The surface at issue on nucleoredoxin, a redox protein of the thioredoxin family, is a mixed one. An exposed tryptophan and a pair of neighbouring prolines offer flat, greasy contact. Around them sit several arginines, which bring positive charge, and a loop whose backbone can hydrogen-bond. A binder has to cover the greasy part without leaving the charges badly matched, and a helical minibinder of 85 residues must do this with side chains from only a few turns.

No laboratory measurement stands behind what follows: the structures are computed models, and each effect is called from a structure prediction model's own score for the interface.

Target, nucleoredoxin: MAAIEEMLGSKTVKNREGEDVAVSSFTGRGKVVGLYFSAHWCPPCRQFTPVLADFYQKLKGVGKEFEIVFISSDRDQKSFQEYFNTMPWLTLDFSLRTEKDELCQKFSVRGIPTLVLLNGEGEIITKEGRNIVSEDPDGANFPWK

Starting binder: MSREEMLAMLRELLRKVREGMPIEEFNEIREAQAEEAYMDMLEYFKERGRGEEGEEIMQEFFFWDPRDREEMIEQLEELIAALEQ

Here is the predicted structure of the unmutated complex.
Amino acid sequence: MAAIEEMLGSKTVKNREGEDVAVSSFTGRGKVVGLYFSAHWCPPCRQFTPVLADFYQKLKGVGKEFEIVFISSDRDQKSFQEYFNTMPWLTLDFSLRTEKDELCQKFSVRGIPTLVLLNGEGEIITKEGRNIVSEDPDGANFPWK
Amino acid sequence: MSREEMLAMLRELLRKVREGMPIEEFNEIREAQAEEAYMDMLEYFKERGRGEEGEEIMQEFFFWDPRDREEMIEQLEELIAALEQ
């Protein structure tokens, strides 16, 4: 809980309506948090996002405690918003640019799209979350420990 | 976009960087080039069995923001060299 709030630099993230969502509401034991590093200008990101959305909605639909937070590498608010409008999950507030850079450094993100999966205490499950989406598309092995 | 068109685009950018293009303009052009050519570049490398290597070099160019002119040149030269092979 405190670890994920600390790495995000905020106690809240935003939903699709721009409303604050408490980080504590989707963290804690038994939960999985995905940090999704992506950008609108990036063609493979635009190809992967709908695949990830299907995966997310499938897991949520069967009651898995799974949340995704978009970490945008877009360069302006308009591009960020257009891209986020295509996503069913949550986002780090776009204004938190320093925090986005710090997350990229923390997880050694050198390319996008990148999906980092954390347990609810902020420990890394994998930095290769795209492989989980392709290899376990039904989430049968959730929480992937 | 053909391999030769991709090379021409990158060589022109390299020329401008060497002539003093500011880093902010370089970043804007890289974004536009990704939108225009990324998938064609990736297909070029995949068709030659170099998809993993090629995309790694592409991501270093398109995603990693250079700190200075020397890094702008290095990123461009590496991608150009990969496409020339």
């Amino acid at each position: 809980m405190a670890a994920i709030e600390e790495m995000l630099g905020s106690k809240t993230v935003k939903n699709r309506e721009g409303e604050d969502v408490a980080v504590s509401s989707f963290t804690g034991r038994g939960k999985v948090v995905g940090l999704y590093f992506s950008a609108h200008w990036c063609p493979p990101c635009r190809q992967f996002t709908p695949v990830l959305a299907d995966f997310y909605q499938k897991l949520k639909g069967v009651g898995k405690e799974f949340e995704i937070v978009f970490i945008s590498s877009d360069r302006d608010q308009k591009s960020f918003q257009e891209y986020f409008n295509t996503m069913p999950w949550l986002t780090l507030d776009f204004s938190l640019r320093t925090e986005k850079d710090e997350l990229c450094q923390k997880f050694s993100v050198r390319g996008i799209p990148t999906l980092v999966l954390l347990n609810g205490e902020g420990e890394i499950i994998t930095k290769e979350g795209r492989n989980i989406v392709s290899e376990d598309p039904d989430g049968a092995n959730f929480p992937w420990k | 976009m053909s391999r030769e068109e991709m090379l021409a685009m990158l060589r022109e950018l390299l020329r401008k960087v060497r002539e003093g293009m500011p880093i902010e303009e370089f970043n804007e052009i890289r974004e536009a080039q990704a939108e225009e050519a990324y998938m064609d570049m990736l297909e070029y490398f995949k068709e030659r069995g170099r998809g993993e290597e090629g995309e790694e070099i592409m991501q270093e160019f398109f995603f990693w923001d250079p700190r200075d002119r020397e890094e702008m040149i290095e990123q461009l030269e590496e991608l150009i060299a990969a496409l020339e092979q």

In the starting model, two binder helices and the loop after them meet the target. On helix 2, Ala34, Glu31 and Glu35 lie against the target's Trp41, while Tyr38 and Met39 reach its prolines, Pro43 and Pro44. Asn27 and Arg30 sit near the target's Arg75. On helix 3, Phe62 covers Trp41, Phe63 fills the area around Ser73 and Val109 to Ile112, and Gln59 and Glu60 face the same loop. Trp64 and Asp65 follow, near Arg110 and Arg75. Each design below changes the best design so far.

## Design 1: A34Y

Ala34 is in the middle of binder helix 2, its small methyl group against the target's Trp41. The edit puts a large aromatic ring there. The design is predicted to bind far worse, so the start remains the best design so far. The model gives no reliable placement for Tyr34. A likely reason is size: the ring may need more room than the alanine leaves.

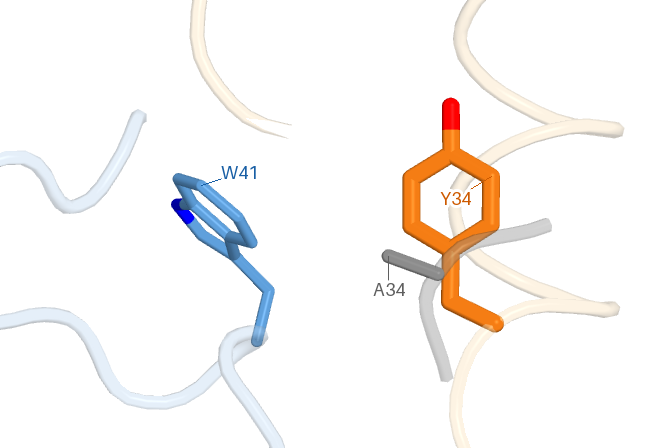
Close-up of A34Y with the target's Trp41; the old side chain is gray, the new one orange and the target blue. Only one of the repeated predictions is pictured each time, with dashes for its possible hydrogen bonds; only those that persist from model to model count as bonds in the text.

## Design 2: E60I

Glu60, on binder helix 3, forms a salt bridge with the target's Arg110. Isoleucine replaces the acid with a greasy, uncharged side chain. Predicted affinity falls by a large margin, and the edit is dropped. Ile60 has no dependable position in the model. It cannot pair with an arginine, which probably accounts for at least part of the loss.

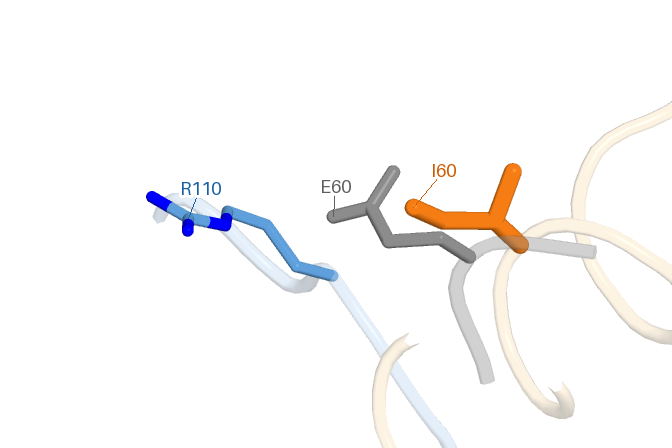
Close-up of E60I with the target's Arg110.

## Design 3: A34L

Here Ala34, still touching the target's Trp41, becomes leucine, which is greasy like alanine but bulkier and not aromatic. The design comes out far behind in the prediction, and the best design so far stays as it is. The new side chain again cannot be placed with confidence. Since leucine suits a greasy neighbour, bulk seems the likelier problem than polarity.

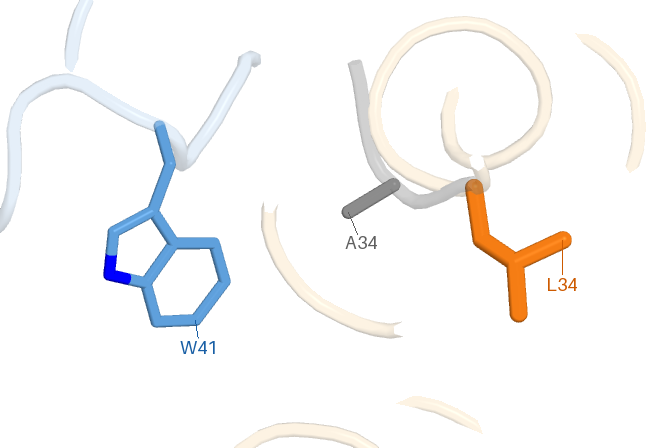
Close-up of A34L, the variant laid onto the earlier design's pose, with the target's Trp41.

## Design 4: Q59A

Gln59 on binder helix 3 rests on the target's Gly111, and its side chain hydrogen-bonds to the backbone of Ile112. Alanine cuts that side chain down to a methyl group. The design scores below the best so far, which is kept. No trustworthy contact is seen for Ala59. Alanine's side chain cannot hydrogen-bond, so the lost bond is a plausible cause.

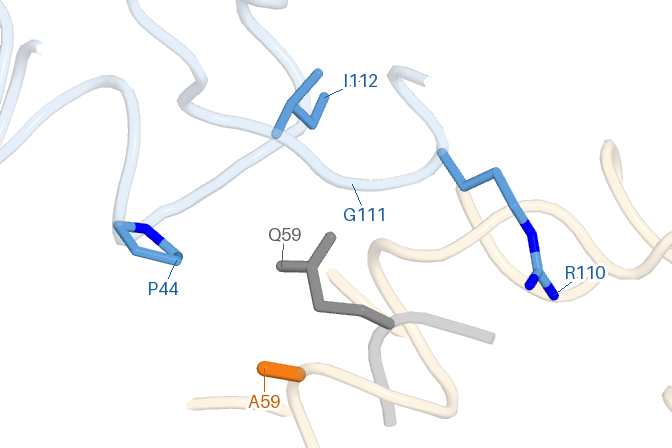
Close-up of Q59A with the target's Pro44, Arg110, Gly111 and Ile112.

## Design 5: R30V

Arg30 on binder helix 2 sits close to the target's Arg75, positive beside positive. Valine removes the charge. The edit is predicted to be harmful, and Arg30 stays. Val30 holds no steady contact, and the whole pose shifts. The binder's Glu35 gains Pro43 and a salt bridge with Arg46, but Phe63 loses Arg110 and Gly111, and Asp65 loses its salt bridge with Arg75. Those losses may outweigh the relief from like charge.

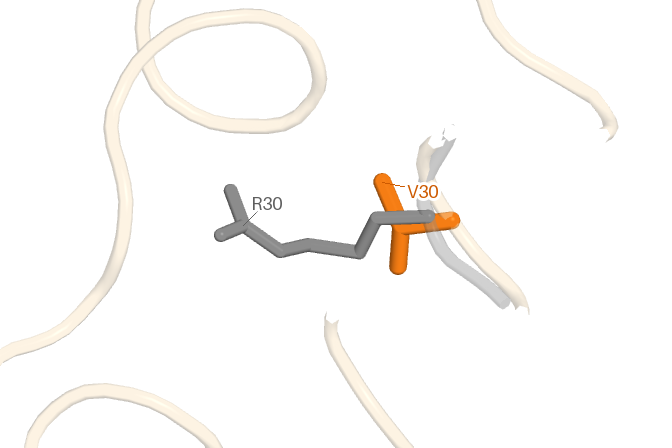
Close-up of R30V, the old binder laid onto the new pose, with no target residue close enough to be drawn.

## Design 6: M39I

Met39 on binder helix 2 touches the target's Pro43. Isoleucine is also greasy, but shorter and branched. In the prediction this design comes out behind, and methionine is retained. Ile39 still meets Pro43, so the contact list does not explain the drop; a shorter reach across the proline surface is one possibility.

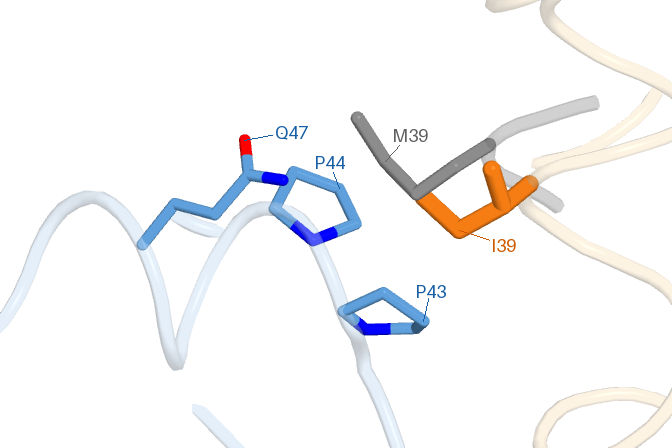
Close-up of M39I with the target's Pro43, Pro44 and Gln47.

## Design 7: E31K

Glu31 on binder helix 2 lies against the target's Trp41 and Arg75 and forms a salt bridge with that arginine. Lysine reverses its charge. The edit is predicted to be harmless, with a score about level, and it is not carried forward. Lys31 still touches both residues. The binder's Glu35 now pairs with Arg75, Arg30 is no longer close to it, and Asp65 gives up its own salt bridge there. The rearrangement may roughly balance the reversed charge.

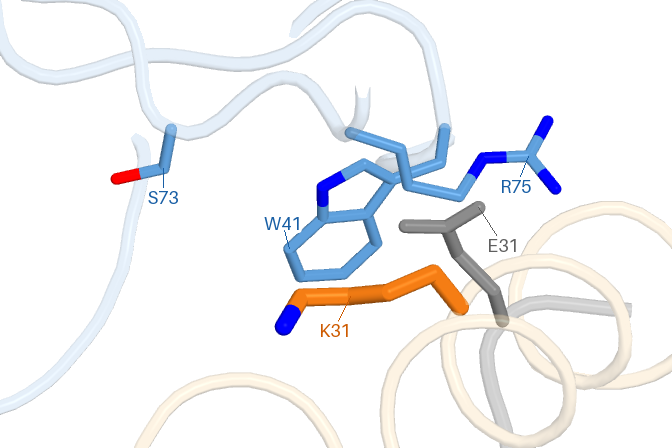
Close-up of E31K with the target's Trp41, Ser73 and Arg75.

## Design 8: A34M

Ala34, the small residue against the target's Trp41, now becomes methionine, a long and flexible greasy chain. Predicted affinity falls steeply, and alanine is kept. Met34 has no position the model supports. Flexibility does not appear to rescue a larger side chain here, which again fits a shortage of space.

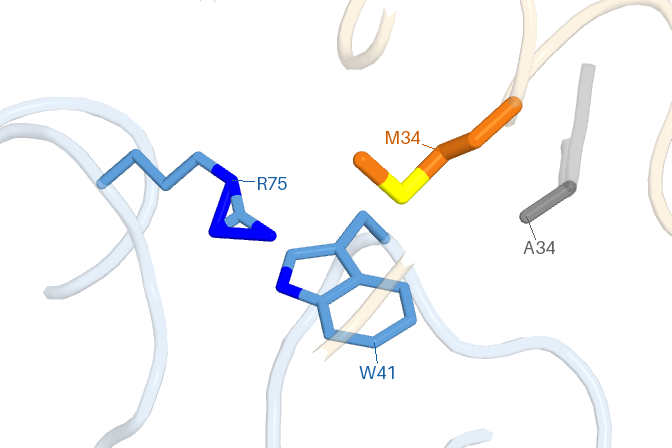
Close-up of A34M with the target's Trp41 and Arg75.

## Design 9: R30Q

Arg30, beside the target's like-charged Arg75, is replaced by glutamine, which is polar but neutral. The design is predicted to bind worse, and the best design so far does not change. Gln30 has only a marginal contact with Arg75, while the binder's Glu31 gains a side-chain hydrogen bond to that residue's backbone. Removing the like charge brings no predicted benefit, and the contacts do not show why.

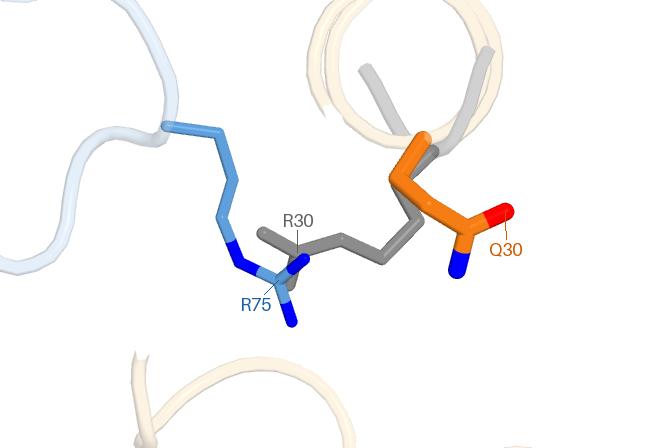
Close-up of R30Q, the old binder laid onto the new pose, with the target's Arg75.

## Design 10: R30H

At the same position, near the target's Arg75, histidine offers a smaller ring that is often neutral. This design also scores below the best so far, so Arg30 remains. His30 is not placed confidently. With no reliable contacts to compare, the reason stays open.

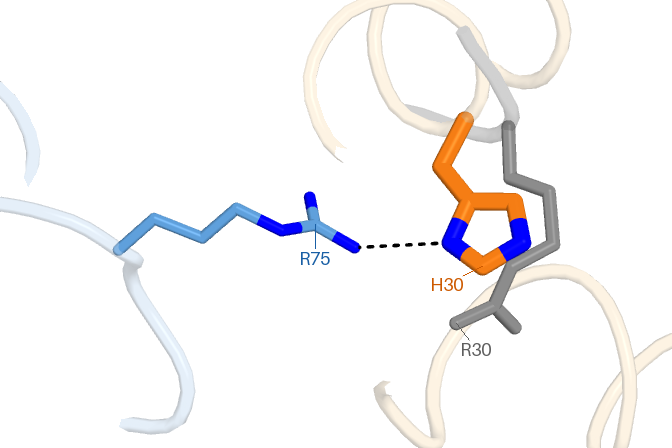
Close-up of R30H with the target's Arg75.

## Design 11: Q59L

Gln59, which touches the target's Gly111 and hydrogen-bonds to the backbone of Ile112, becomes leucine, similar in size but greasy. The prediction puts the design far behind, and glutamine stays. Leu59 finds no settled place in the model. Its side chain has no group to replace the hydrogen bond, so filling the space with grease is apparently not enough.

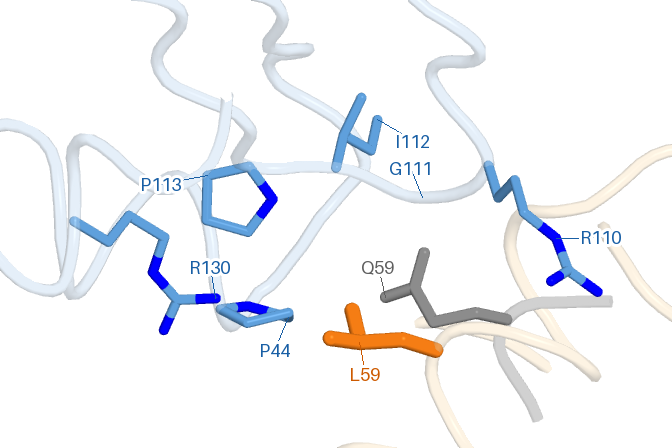
Close-up of Q59L with the target's Pro44, Arg110, Gly111, Ile112, Pro113 and Arg130.

## Design 12: Q59E

Glutamate keeps nearly the shape of Gln59 but swaps its neutral amide for a negative charge, beside the target's Gly111 and Ile112. The edit is predicted to be harmful and is set aside. Glu59 has no reliable contacts, even with Arg110 nearby. The neutral amide seems to suit this loop better than the acid does.

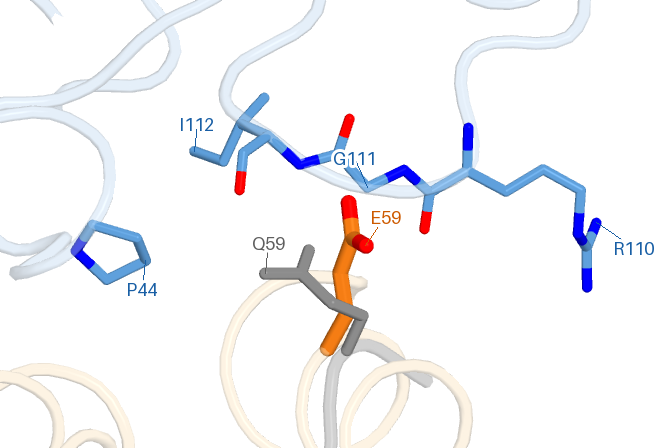
Close-up of Q59E, the variant laid onto the earlier design's pose, with the target's Pro44, Arg110, Gly111 and Ile112.

## Design 13: F63E

Phe63 on binder helix 3 has the broadest contact of the interface, touching the target's Ser73, Val109, Arg110, Gly111 and Ile112. The edit exchanges its ring for a charged glutamate. Predicted affinity falls sharply, and Phe63 is kept. The model cannot place Glu63 with confidence. A charged side chain is a poor substitute for an aromatic ring beside valine and isoleucine.

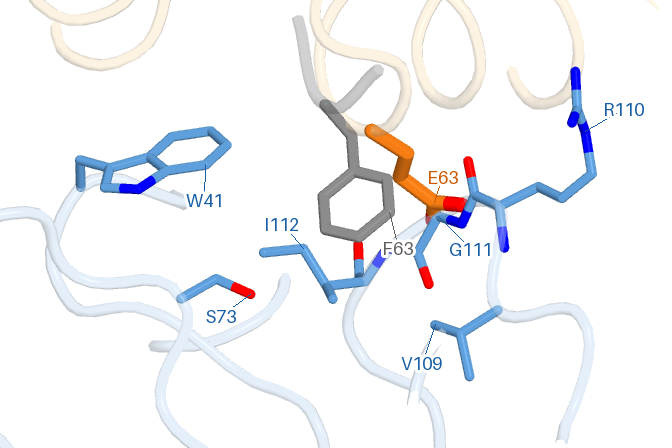
Close-up of F63E, the variant laid onto the earlier design's pose, with the target's Trp41, Ser73, Val109, Arg110, Gly111 and Ile112.

## Design 14: E35R

Glu35 on binder helix 2 rests against the target's Trp41. Arginine reverses the charge and lengthens the side chain. The design is predicted to bind better and becomes the best design so far. Arg35 keeps the contact with Trp41, though it now sits near the like-charged Arg46. Arginine's flat charged group often stacks well on aromatic rings, which may more than repay that repulsion.

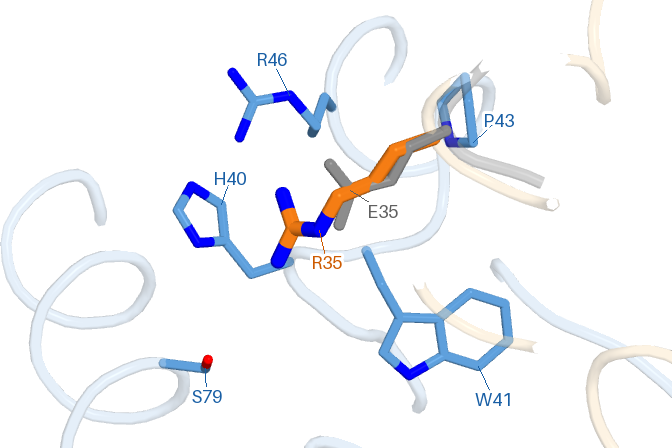
Close-up of E35R with the target's His40, Trp41, Pro43, Arg46 and Ser79.

## Design 15: M39W

With Arg35 in place, Met39 still touches the target's Pro43. Tryptophan brings a broad aromatic surface. This design comes out ahead in the prediction and is carried forward. Trp39 reaches Pro43, Pro44 and Gln47. Prolines and aromatic rings commonly pair well, and the wider contact is the likely gain.

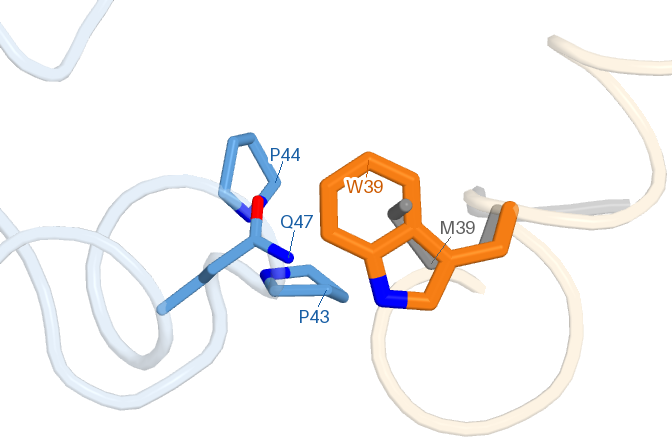
Close-up of M39W with the target's Pro43, Pro44 and Gln47.

## Design 16: R35K

Arg35 lies on the target's Trp41 with the like-charged Arg46 nearby. Lysine keeps the positive charge but lacks arginine's flat end group. Predicted affinity falls, and Arg35 stays. Lys35 still touches Trp41 and is no longer listed close to Arg46. Charge alone therefore seems not to account for arginine's advantage; its flat group against the tryptophan may matter.

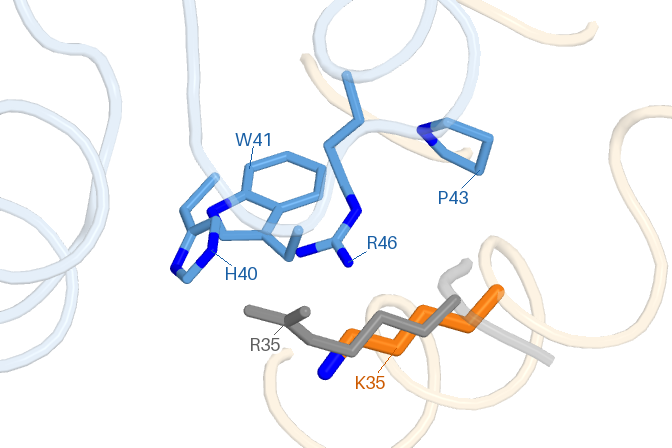
Close-up of R35K with the target's His40, Trp41, Pro43 and Arg46.

## Design 17: E31P

In the current best design, Glu31 touches the target's Trp41, forms a salt bridge with Arg75 and sits near the like-charged Asp76. Proline takes its place within helix 2. The edit is predicted to be very harmful, and Glu31 remains. Pro31 keeps only the contact with Trp41. Proline tends to disrupt helices as well as lacking charge, and the two effects cannot be separated here.

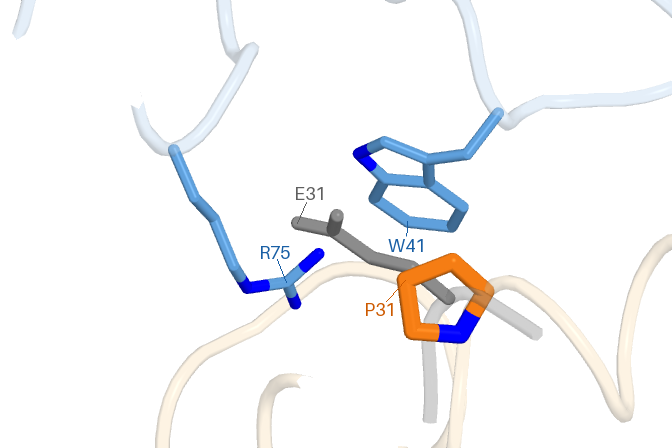
Close-up of E31P with the target's Trp41 and Arg75.

## Design 18: F62W

Phe62 on binder helix 3 covers the target's Trp41, while its backbone hydrogen-bonds to Arg75. Tryptophan enlarges the ring system. The design scores above the previous best and replaces it. Trp62 shows the same two contacts as before, so the list itself does not explain the rise; a larger aromatic surface on Trp41 is a reasonable guess.

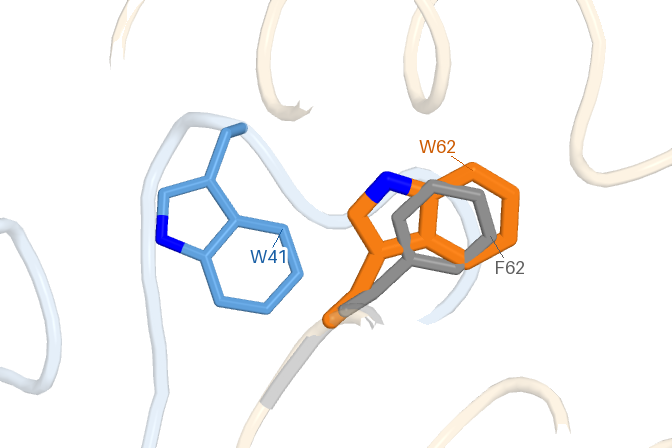
Close-up of F62W with the target's Trp41.

## Design 19: Y38Q

Tyr38 on binder helix 2 lies over the target's Pro43 and Pro44. Glutamine is polar and has no ring. The design is predicted to bind far worse, and Tyr38 is retained. Gln38 has no well-supported position. Losing an aromatic surface next to two prolines is the probable cause.

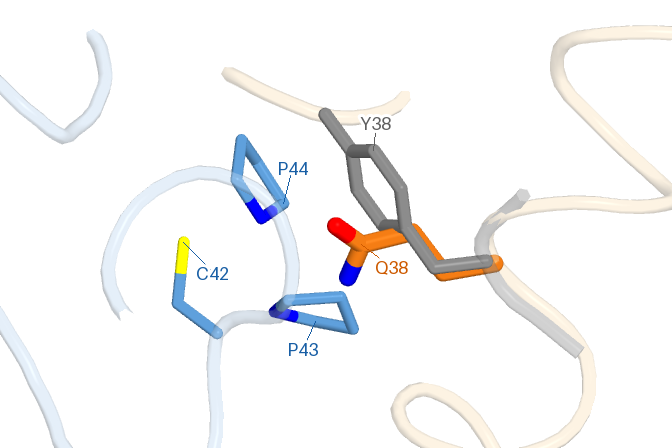
Close-up of Y38Q, the variant laid onto the earlier design's pose, with the target's Cys42, Pro43 and Pro44.

## The best design overall

The best design carries E35R/M39W/F62W and scores far above the start in the prediction.

Final binder: MSREEMLAMLRELLRKVREGMPIEEFNEIREAQAREAYWDMLEYFKERGRGEEGEEIMQEFWFWDPRDREEMIEQLEELIAALEQ

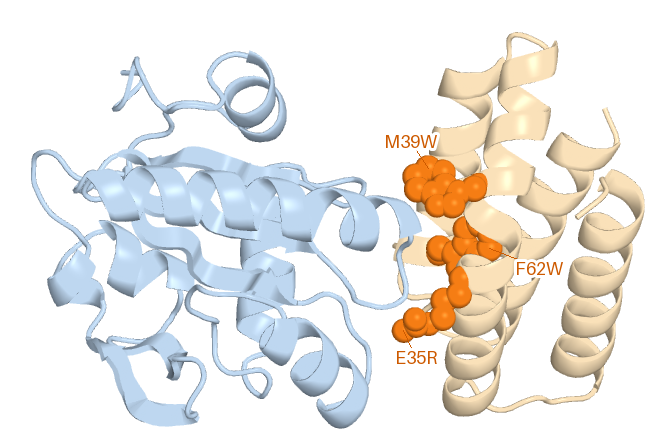
The whole final complex, with the target pale blue, the binder pale orange and the side chains that differ from the start as orange spheres.

## What this target wants from a binder

The predictions favor broad aromatic side chains over the target's greasy patch. Tyrosine at 38 and tryptophan at 39 cover Pro43 and Pro44, tryptophan at 62 covers Trp41, and phenylalanine at 63 fills the area from Ser73 to Ile112. Glutamine at 38, isoleucine at 39 and glutamate at 63 all come out behind.

Not every position near Trp41 wants bulk. Position 34 favors alanine, since tyrosine, leucine and methionine are each predicted to be much worse. Position 35 favors arginine over both glutamate and lysine, so neither positive charge nor contact with Trp41 is sufficient by itself.

At position 59, glutamine is favored over alanine, leucine and glutamate, which points to a neutral side chain that can hydrogen-bond to the loop. Acids suit the target's arginines in places: isoleucine for Glu60 is predicted to be costly, and in the final model Glu56 pairs with Arg110 and Asp65 with Arg75. Glu31 also pairs with Arg75. Lysine there is tolerated when Glu35 is present to take over, but is untested beside Arg35; proline is best avoided.

Charge counting has limits, however. Arg30 sits near Arg75, yet valine, glutamine and histidine all score lower, for reasons the models leave unclear. The predictions favor keeping it.